Substitutions in a nanobody against a bacterial Activator of Hsp90 ATPase 1 family protein

Target, a bacterial Activator of Hsp90 ATPase 1 family protein (possibly a single domain of it): MNLDQFKPKTVYVTYIAATPEKVWHALTTGDVTKQFFFGRRVEIELQPGGTFRFWQPDGTLDVEGKVIVCDSPRKLAVTWRVMCHEEMRKLPECLVTYQIDDLGKVVRLTMTEAHQIELPEKMLEGGRRGWPVILNNLKTLLETGSPLPPFDFMSEAKPALDEMKEAARKLTSDV

Starting nanobody, numbered sequentially along the chain: QVQLQESGGGLVQAGGSLRLSCAASGNISSTDPMGWYRQAPGKEREFVAAIIAETFTLYADSVKGRFTISRDNAKNTVYLQMNSLKPEDTAVYYCASISNKYWGQGTQVTVSS

Co-folded model of the target and the binder:
């Protein structure tokens, strides 16, 4: 079997004027993630096999998974299952990887979202709209002390999110 | 109760190959992530490779292209094929059932220059 044929579906790269340790802390601390990750608080056991969860502001479960790689402050990889949508919950877990490369006064943060199955483009659109907001919020927070000013992301993104949910329903509705 | 037993370690010259095996006894789901980790003397245990599903694998950068993890669910066994070995790969290699936090006892791999 040629394992090089399996590759990530989506990659995001951002450069942040911060230390690797500050980027790691922001990604792994719920009081910080709530400031840049749409109000979600991470809860994570920082060891291989540890639990990984994101909680929505109303206290309901958004994401659940397991820690696969925990190489502080350079690399974090977790399995990732969206729990807040019935159709998304039925899908196989994906793998989210954060690679934190120290370039001196700048960090290159590479976030990769890899899926176990091929997904329709409409299903990928939600993440393509959401992840850049998250990563720019993180960058702005670490560089200025505050995330991006508030804007109505949900109104702007809702048509793509609705299409993503419908595509997930169709993908998970066969026998 | 799960027990993990590694085998296939040993002494090998740089550039050589070894294949590690991890036999599991007990009930492990075929979808449980399994992994290989290693620890050199005086260093912390580090990630080497994981298999999350039959074809969904992850590798440490230091071993990509040289190591291959695979899984035989019928034999309840995980393998690590190690090619183009370097002295820096010298370590005790541990198999892990990641979701259950079970670890094997480890197998020594020594790569001579």
């Amino acid at each position: 079997m040629n394992l090089d044929q399996f590759k990530p579906k989506t990659v995001y790269v951002t450069y942040i004027a911060a230390t690797p340790e500050k980027v790691w802390h922001a990604l792994t601390t719920g009081d910080v993630t709530k400031q840049f990750f749409f109000g979600r608080r991470v809860e994570i056991e920082l060891q291989p096999g540890g639990t990984f969860r994101f909680w929505q502001p109303d206290g309901t479960l958004d994401v659940e998974g397991k820690v696969i790689v925990c190489d502080s402050p350079r690399k974090l990889a977790v399995t990732w299952r969206v729990m807040c949508h019935e159709e998304m919950r039925k899908l196989p877990e994906c793998l989210v990887t954060y690679q934190i490369d120290d370039l001196g006064k700048v960090v290159r943060l590479t976030m990769t979202e890899a899926h176990q199955i091929e997904l329709p483009e409409k299903m990928l659109e939600g993440g393509r709209r959401g992840w850049p907001v998250i990563l720019n919020n993180l960058k702005t927070l670490l560089e200025t002390g505050s995330p991006l000013p508030p804007f109505d992301f949900m109104s702007e993104a809702k048509p793509a999110l609705d299409e993503m949910k419908e595509a997930a329903r169709k993908l998970t509705s066969d026998v | 109760q799960v027990q993990l037993q590694e085998s296939g370690g040993g002494l090998v010259q740089a550039g050589g190959s070894l294949r590690l095996s991890c036999a599991a006894s007990g009930n492990i789901s075929s979808t449980d992530p399994m992994g290989w980790y290693r620890q050199a003397p005086g260093k912390e245990r580090e990630f080497v490779a994981a298999i999350i599903a039959e074809t969904f694998t992850l590798y440490a950068d230091s071993v990509k292209g040289r190591f291959t993890i695979s899984r035989d669910n019928a034999k309840n066994t995980v393998y690590l094929q190690m090619n183009s070995l370097k002295p820096e790969d010298t370590a005790v290699y541990y198999c892990a059932s990641i979701s259950n936090k079970y670890w094997g006892q480890g197998t020594q791999v020594t790569v001579s220059s």

All structures and binding outcomes here were computed predictions, and none was checked by experiment.

The first design carried A53L in the nanobody's CDR2, which was expected to reduce affinity. Ala53 had only grazed the target's Gln116, and with leucine the model could not place the nanobody reliably, so there were no new contacts to read. A larger, branched side chain may have needed more room than this site offered. The starting sequence remained the running best.

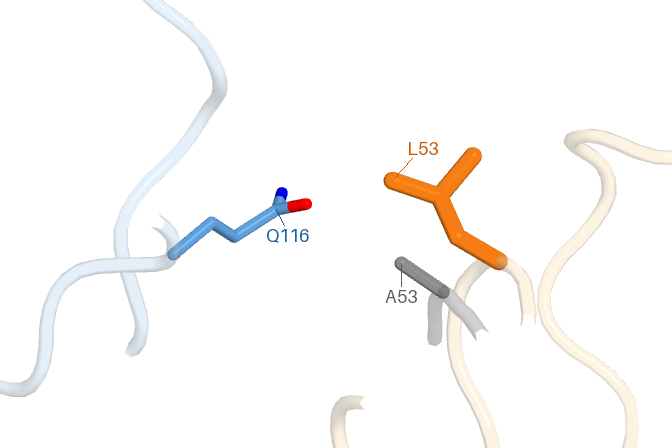
A53L laid onto the earlier pose near target Gln116, with the old side chain in gray, the new one in orange and target residues in blue. In every panel, a dashed line is a polar contact in that particular model; the text goes by what most predictions agree on, which may be fewer bonds.

With F56Y, also in CDR2, the nanobody was less likely to bind, by the model. Phe56 had rested against the target's Phe6, Leu95, Ala114 and Gln116, a largely nonpolar patch, whereas the tyrosine design had no dependable binding mode. Tyrosine adds only a hydroxyl, which suggested that extra length or an unpaired polar group was poorly suited to this patch. The substitution was dropped.

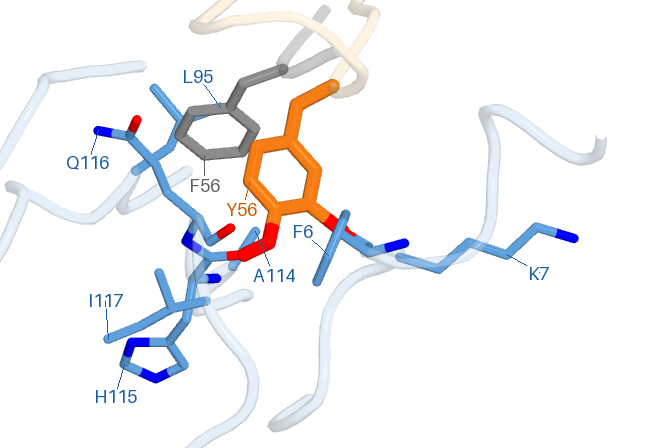
F56Y among target residues including Phe6, Leu95, Ala114 and Gln116.

P33S, in CDR1, was expected to weaken affinity and was not kept. Pro33 had made only a glancing contact with target Ile68, yet serine left the placement of the nanobody uncertain. So light a contact hardly explained the loss. Proline restricts the backbone, and it may have mattered more for the shape of the loop than for what it touched.

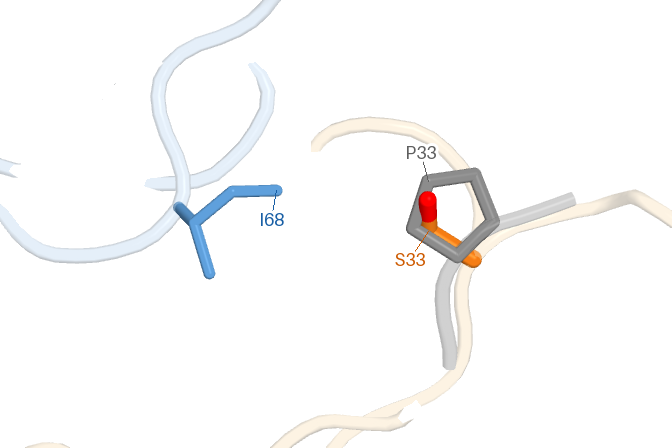
P33S laid onto the earlier pose beside target Ile68.

The model rated the next design, I52R in CDR2, less likely to bind than the running best. Ile52 had lain against Thr79 and Leu95, both in target strands, and no trustworthy complex emerged with arginine. A long, charged side chain was probably a poor match for a spot where a compact hydrocarbon had covered nonpolar surface. Isoleucine stayed.

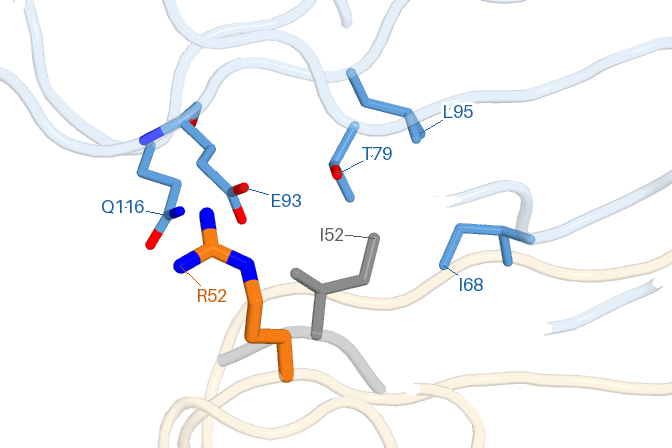
I52R laid onto the earlier pose, with target Ile68, Thr79, Glu93, Leu95 and Gln116.

T55V left the expected affinity about the same. Thr55, in CDR2, had no consistent contact with the target, while valine, similar in shape but lacking the hydroxyl, met the target's Lys7 and Gln116. The pose also shifted, and the nanobody's Lys101 came against target Gly49. These added contacts brought no net predicted benefit, so the starting sequence was still the running best.

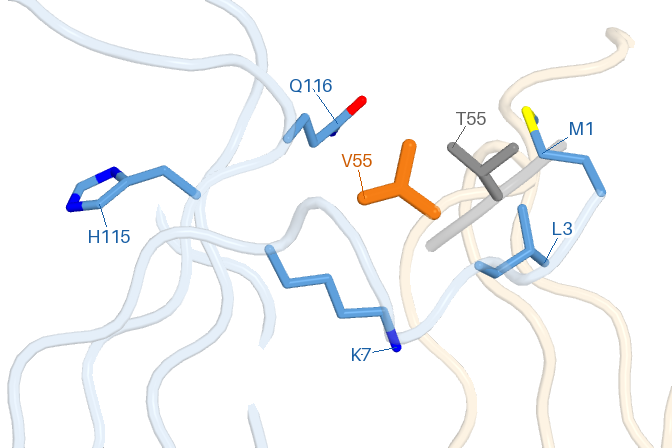
T55V near target residues including Lys7, His115 and Gln116.

For P33V, the prediction was reduced affinity. The faint contact between the nanobody's Pro33 and target Ile68 gave way to a complex that the model could not settle. Valine is nonpolar and close to proline in size, so the polarity of serine was unlikely to be the whole reason for the earlier loss. Both results fitted a role for the proline ring in shaping CDR1, and Pro33 was retained.

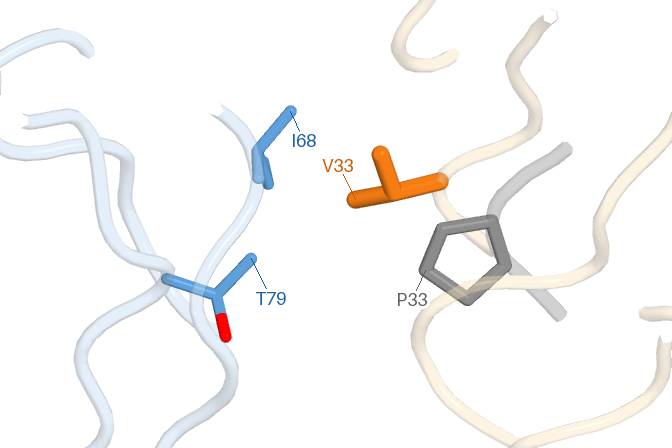
P33V with target Ile68 and Thr79.

A50S, at the start of CDR2, made binding less likely, by the model, and was set aside. Ala50 had just brushed target Ile68, and the serine design could not be positioned with confidence. A hydroxyl next to that hydrophobic side chain might have lost its water without finding a hydrogen-bond partner, although no reliable structure was available to support the idea.

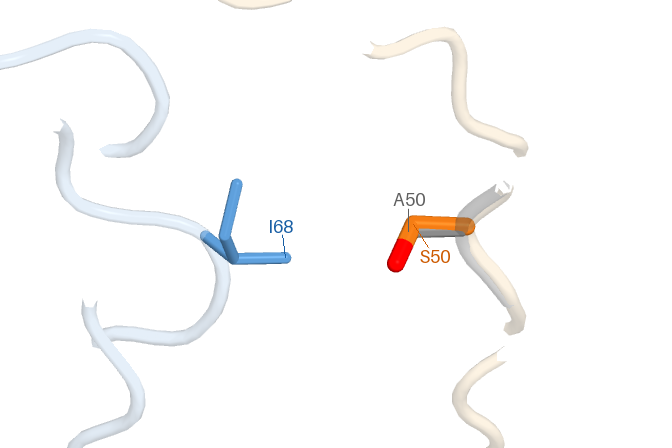
A50S laid onto the earlier pose next to target Ile68.

A53G was expected to enhance affinity by a large margin. Like the alanine before it, Gly53 only skimmed target Gln116. The nanobody's Lys101 picked up a contact with target Gly49, but that had also appeared with T55V to no advantage, so the contacts did not explain the size of the gain. Removing the methyl may have relieved crowding or let CDR2 take a backbone shape favorable to glycine, and either reading fitted the loss with leucine. This design became the running best.

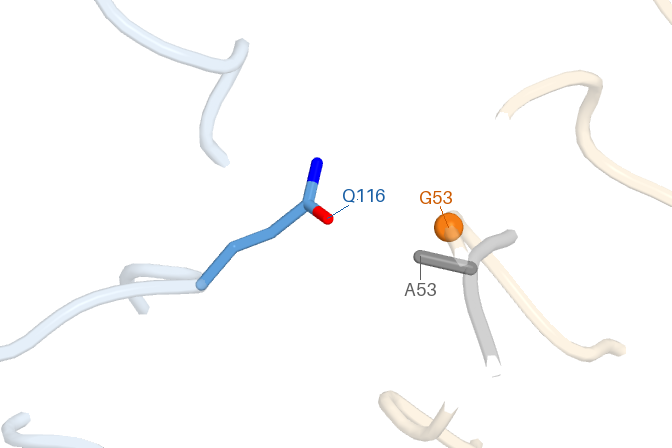
A53G close to target Gln116.

On the Gly53 background, I52L was about as likely to bind as the running best, by the model. In that background the nanobody's Ile52 leaned on target Thr79, whereas leucine leaned on Leu95, and the nanobody's Lys101 additionally reached target Gly50. The swap appeared to trade one contact for a comparable one. Unlike arginine, a second aliphatic residue of the same size was tolerated, but it was not carried forward.

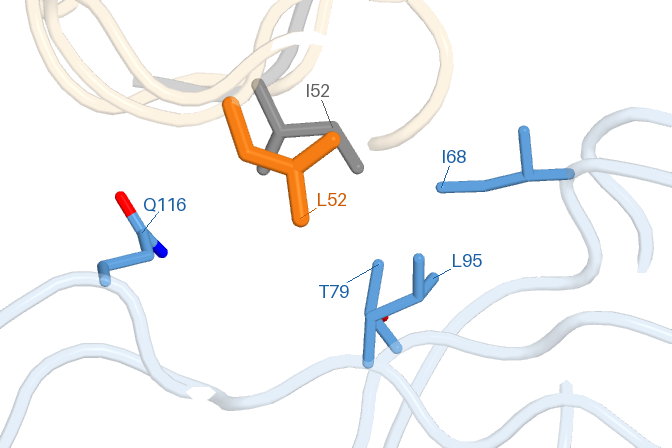
I52L with target Ile68, Thr79, Leu95 and Gln116.

Enhanced affinity was predicted for I98L, in CDR3. Ile98 had contacted only Ile68 on the target, and leucine kept that contact while extending to Pro48 and Gly49. Leucine branches one carbon farther from the backbone than isoleucine, which plausibly let the same hydrophobic bulk cover more of this surface. The running best now carried A53G and I98L.

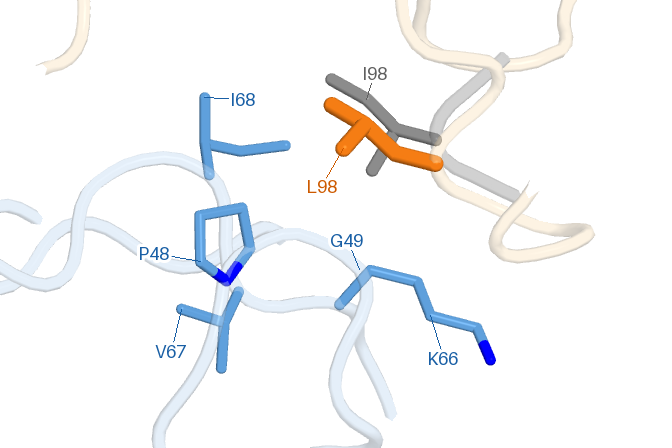
I98L with target residues including Pro48, Gly49 and Ile68.

Adding F56L made the nanobody more likely to bind, by the model. In the running best, Phe56 had sat against the target's Leu95, Ala114, His115 and Gln116. Leucine gave up His115 and held the others, so the improvement did not come from touching more residues. Taken with the tyrosine result, this suggested that the patch suited a smaller, wholly nonpolar side chain and had no need of an aromatic ring. F56L joined A53G and I98L in the running best.

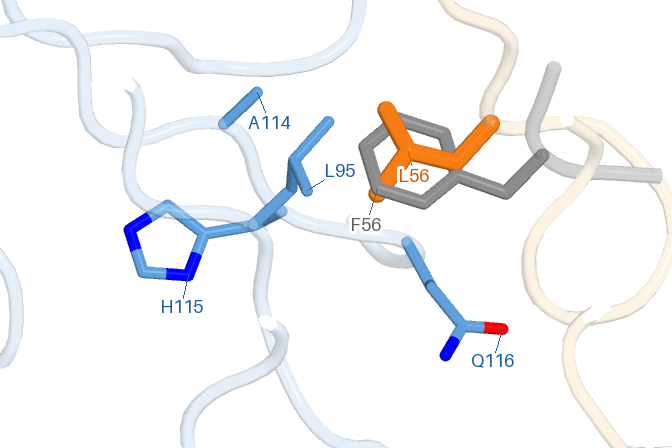
F56L with target Leu95, Ala114, His115 and Gln116.

I52K was expected to reduce affinity sharply. The nanobody's Ile52 had been in contact with target Thr79 and Leu95, and with lysine the model found no convincing arrangement of the two proteins. Both long, positively charged residues had now fared poorly here while leucine was neutral, which pointed to a cost for burying charge against this part of the target. The running best was unchanged.

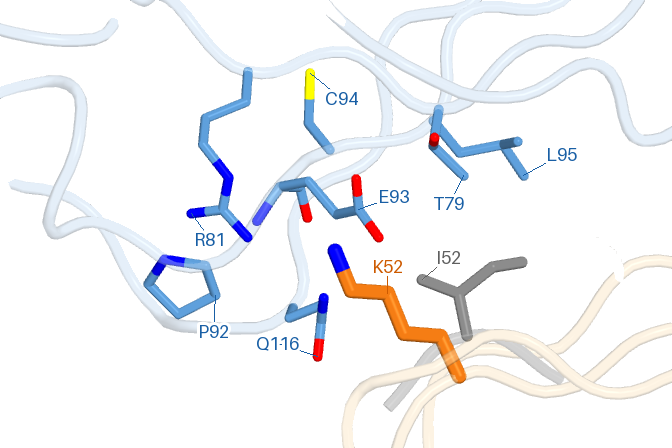
I52K laid onto the earlier pose, with target residues including Thr79, Arg81, Glu93 and Leu95.

Little change in affinity was expected from S99N, in CDR3. Ser99 had been in marginal contact with target Lys66, and the asparagine design formed a backbone hydrogen bond to that residue. A bond of this kind need not depend on the new side chain, and it may simply have replaced one made with water. Serine was kept.

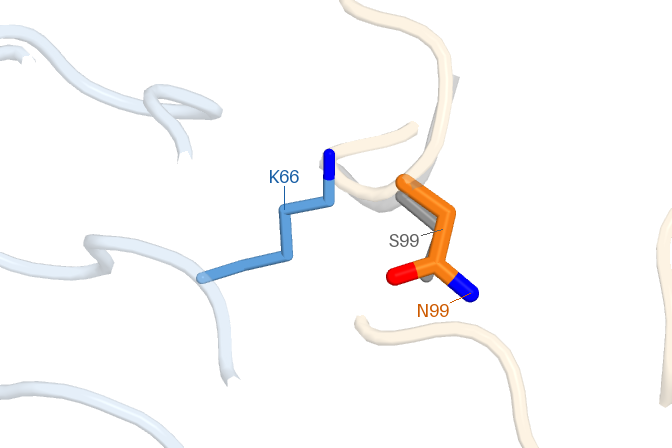
S99N beside target Lys66.

By the model, S99R was neither more nor less likely to bind. Where the nanobody's Ser99 had scarcely reached target Lys66, arginine made a backbone hydrogen bond to it, lay against it and formed a salt bridge with target Glu93. The cost of desolvating and ordering a long side chain near another positive charge may have offset those gains. As with asparagine, extra polar contacts here did not improve the prediction, and the substitution was not adopted.

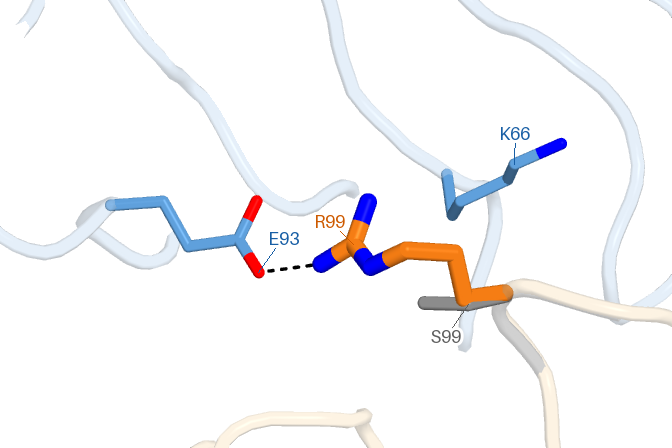
S99R with target Lys66 and Glu93.

G53D brought a large drop in expected affinity. The nanobody's Gly53 had only lightly met target Gln116, and the aspartate design could not be reliably placed. Aspartate restored a side chain where having none had worked best, and its negative charge may also have been unwelcome near target Glu93. Since uncharged leucine had fared poorly too, size or backbone freedom was the simpler explanation. Glycine was retained.

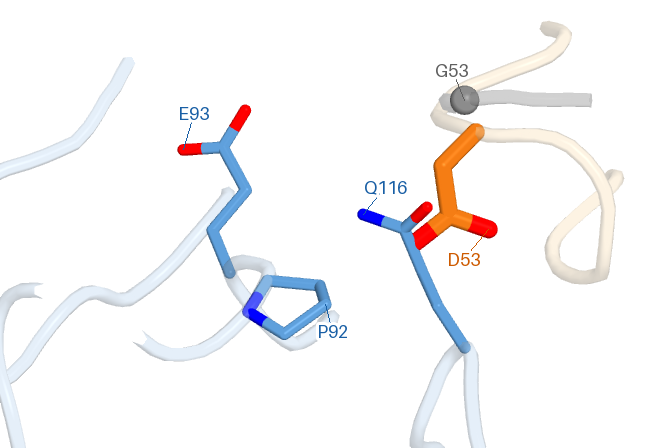
G53D laid onto the earlier pose, with target Pro92, Glu93 and Gln116.

The best design overall combined A53G, F56L and I98L. It had a confidently predicted interface and, by the model, was far more likely to bind than the starting nanobody.

Final sequence: QVQLQESGGGLVQAGGSLRLSCAASGNISSTDPMGWYRQAPGKEREFVAAIIGETLTLYADSVKGRFTISRDNAKNTVYLQMNSLKPEDTAVYYCASLSNKYWGQGTQVTVSS

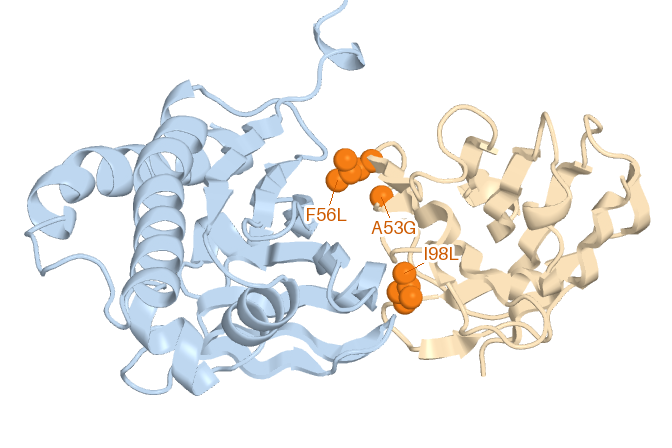
The whole final complex, with the target in pale blue, the nanobody in pale orange and the side chains that differ from the start as orange spheres.

Taken together, the predictions favored a binder that covered two largely nonpolar areas of this target. Around target Pro48, Gly49, Ile68 and Val69, the interface was carried by the nanobody's Pro33, Leu98 and the framework aromatics Tyr37, Phe47 and Trp103. Tyr37 also hydrogen-bonded to the backbone of target Ile68, and the nanobody's Lys101 formed a salt bridge with target Glu45. Around target Thr79, Leu95, Ala114 and Gln116, the contacts came from the nanobody's Ile52, Leu56 and Leu58. The framework residues, Leu58 and Lys101 were never varied, so their importance was inferred from contacts alone.

In the nanobody, the predictions favored medium-sized aliphatic side chains at the varied contact positions: isoleucine or leucine at 52, and leucine at 56 and 98. They also favored proline at 33, alanine over serine at 50 and, most strongly, glycine at 53. Extra contacts from 55 and 99 earned no predicted advantage. The changes to avoid, by the model, were positive charge at 52, a larger side chain at 53, an added hydroxyl at 50 or 56, and replacement of Pro33.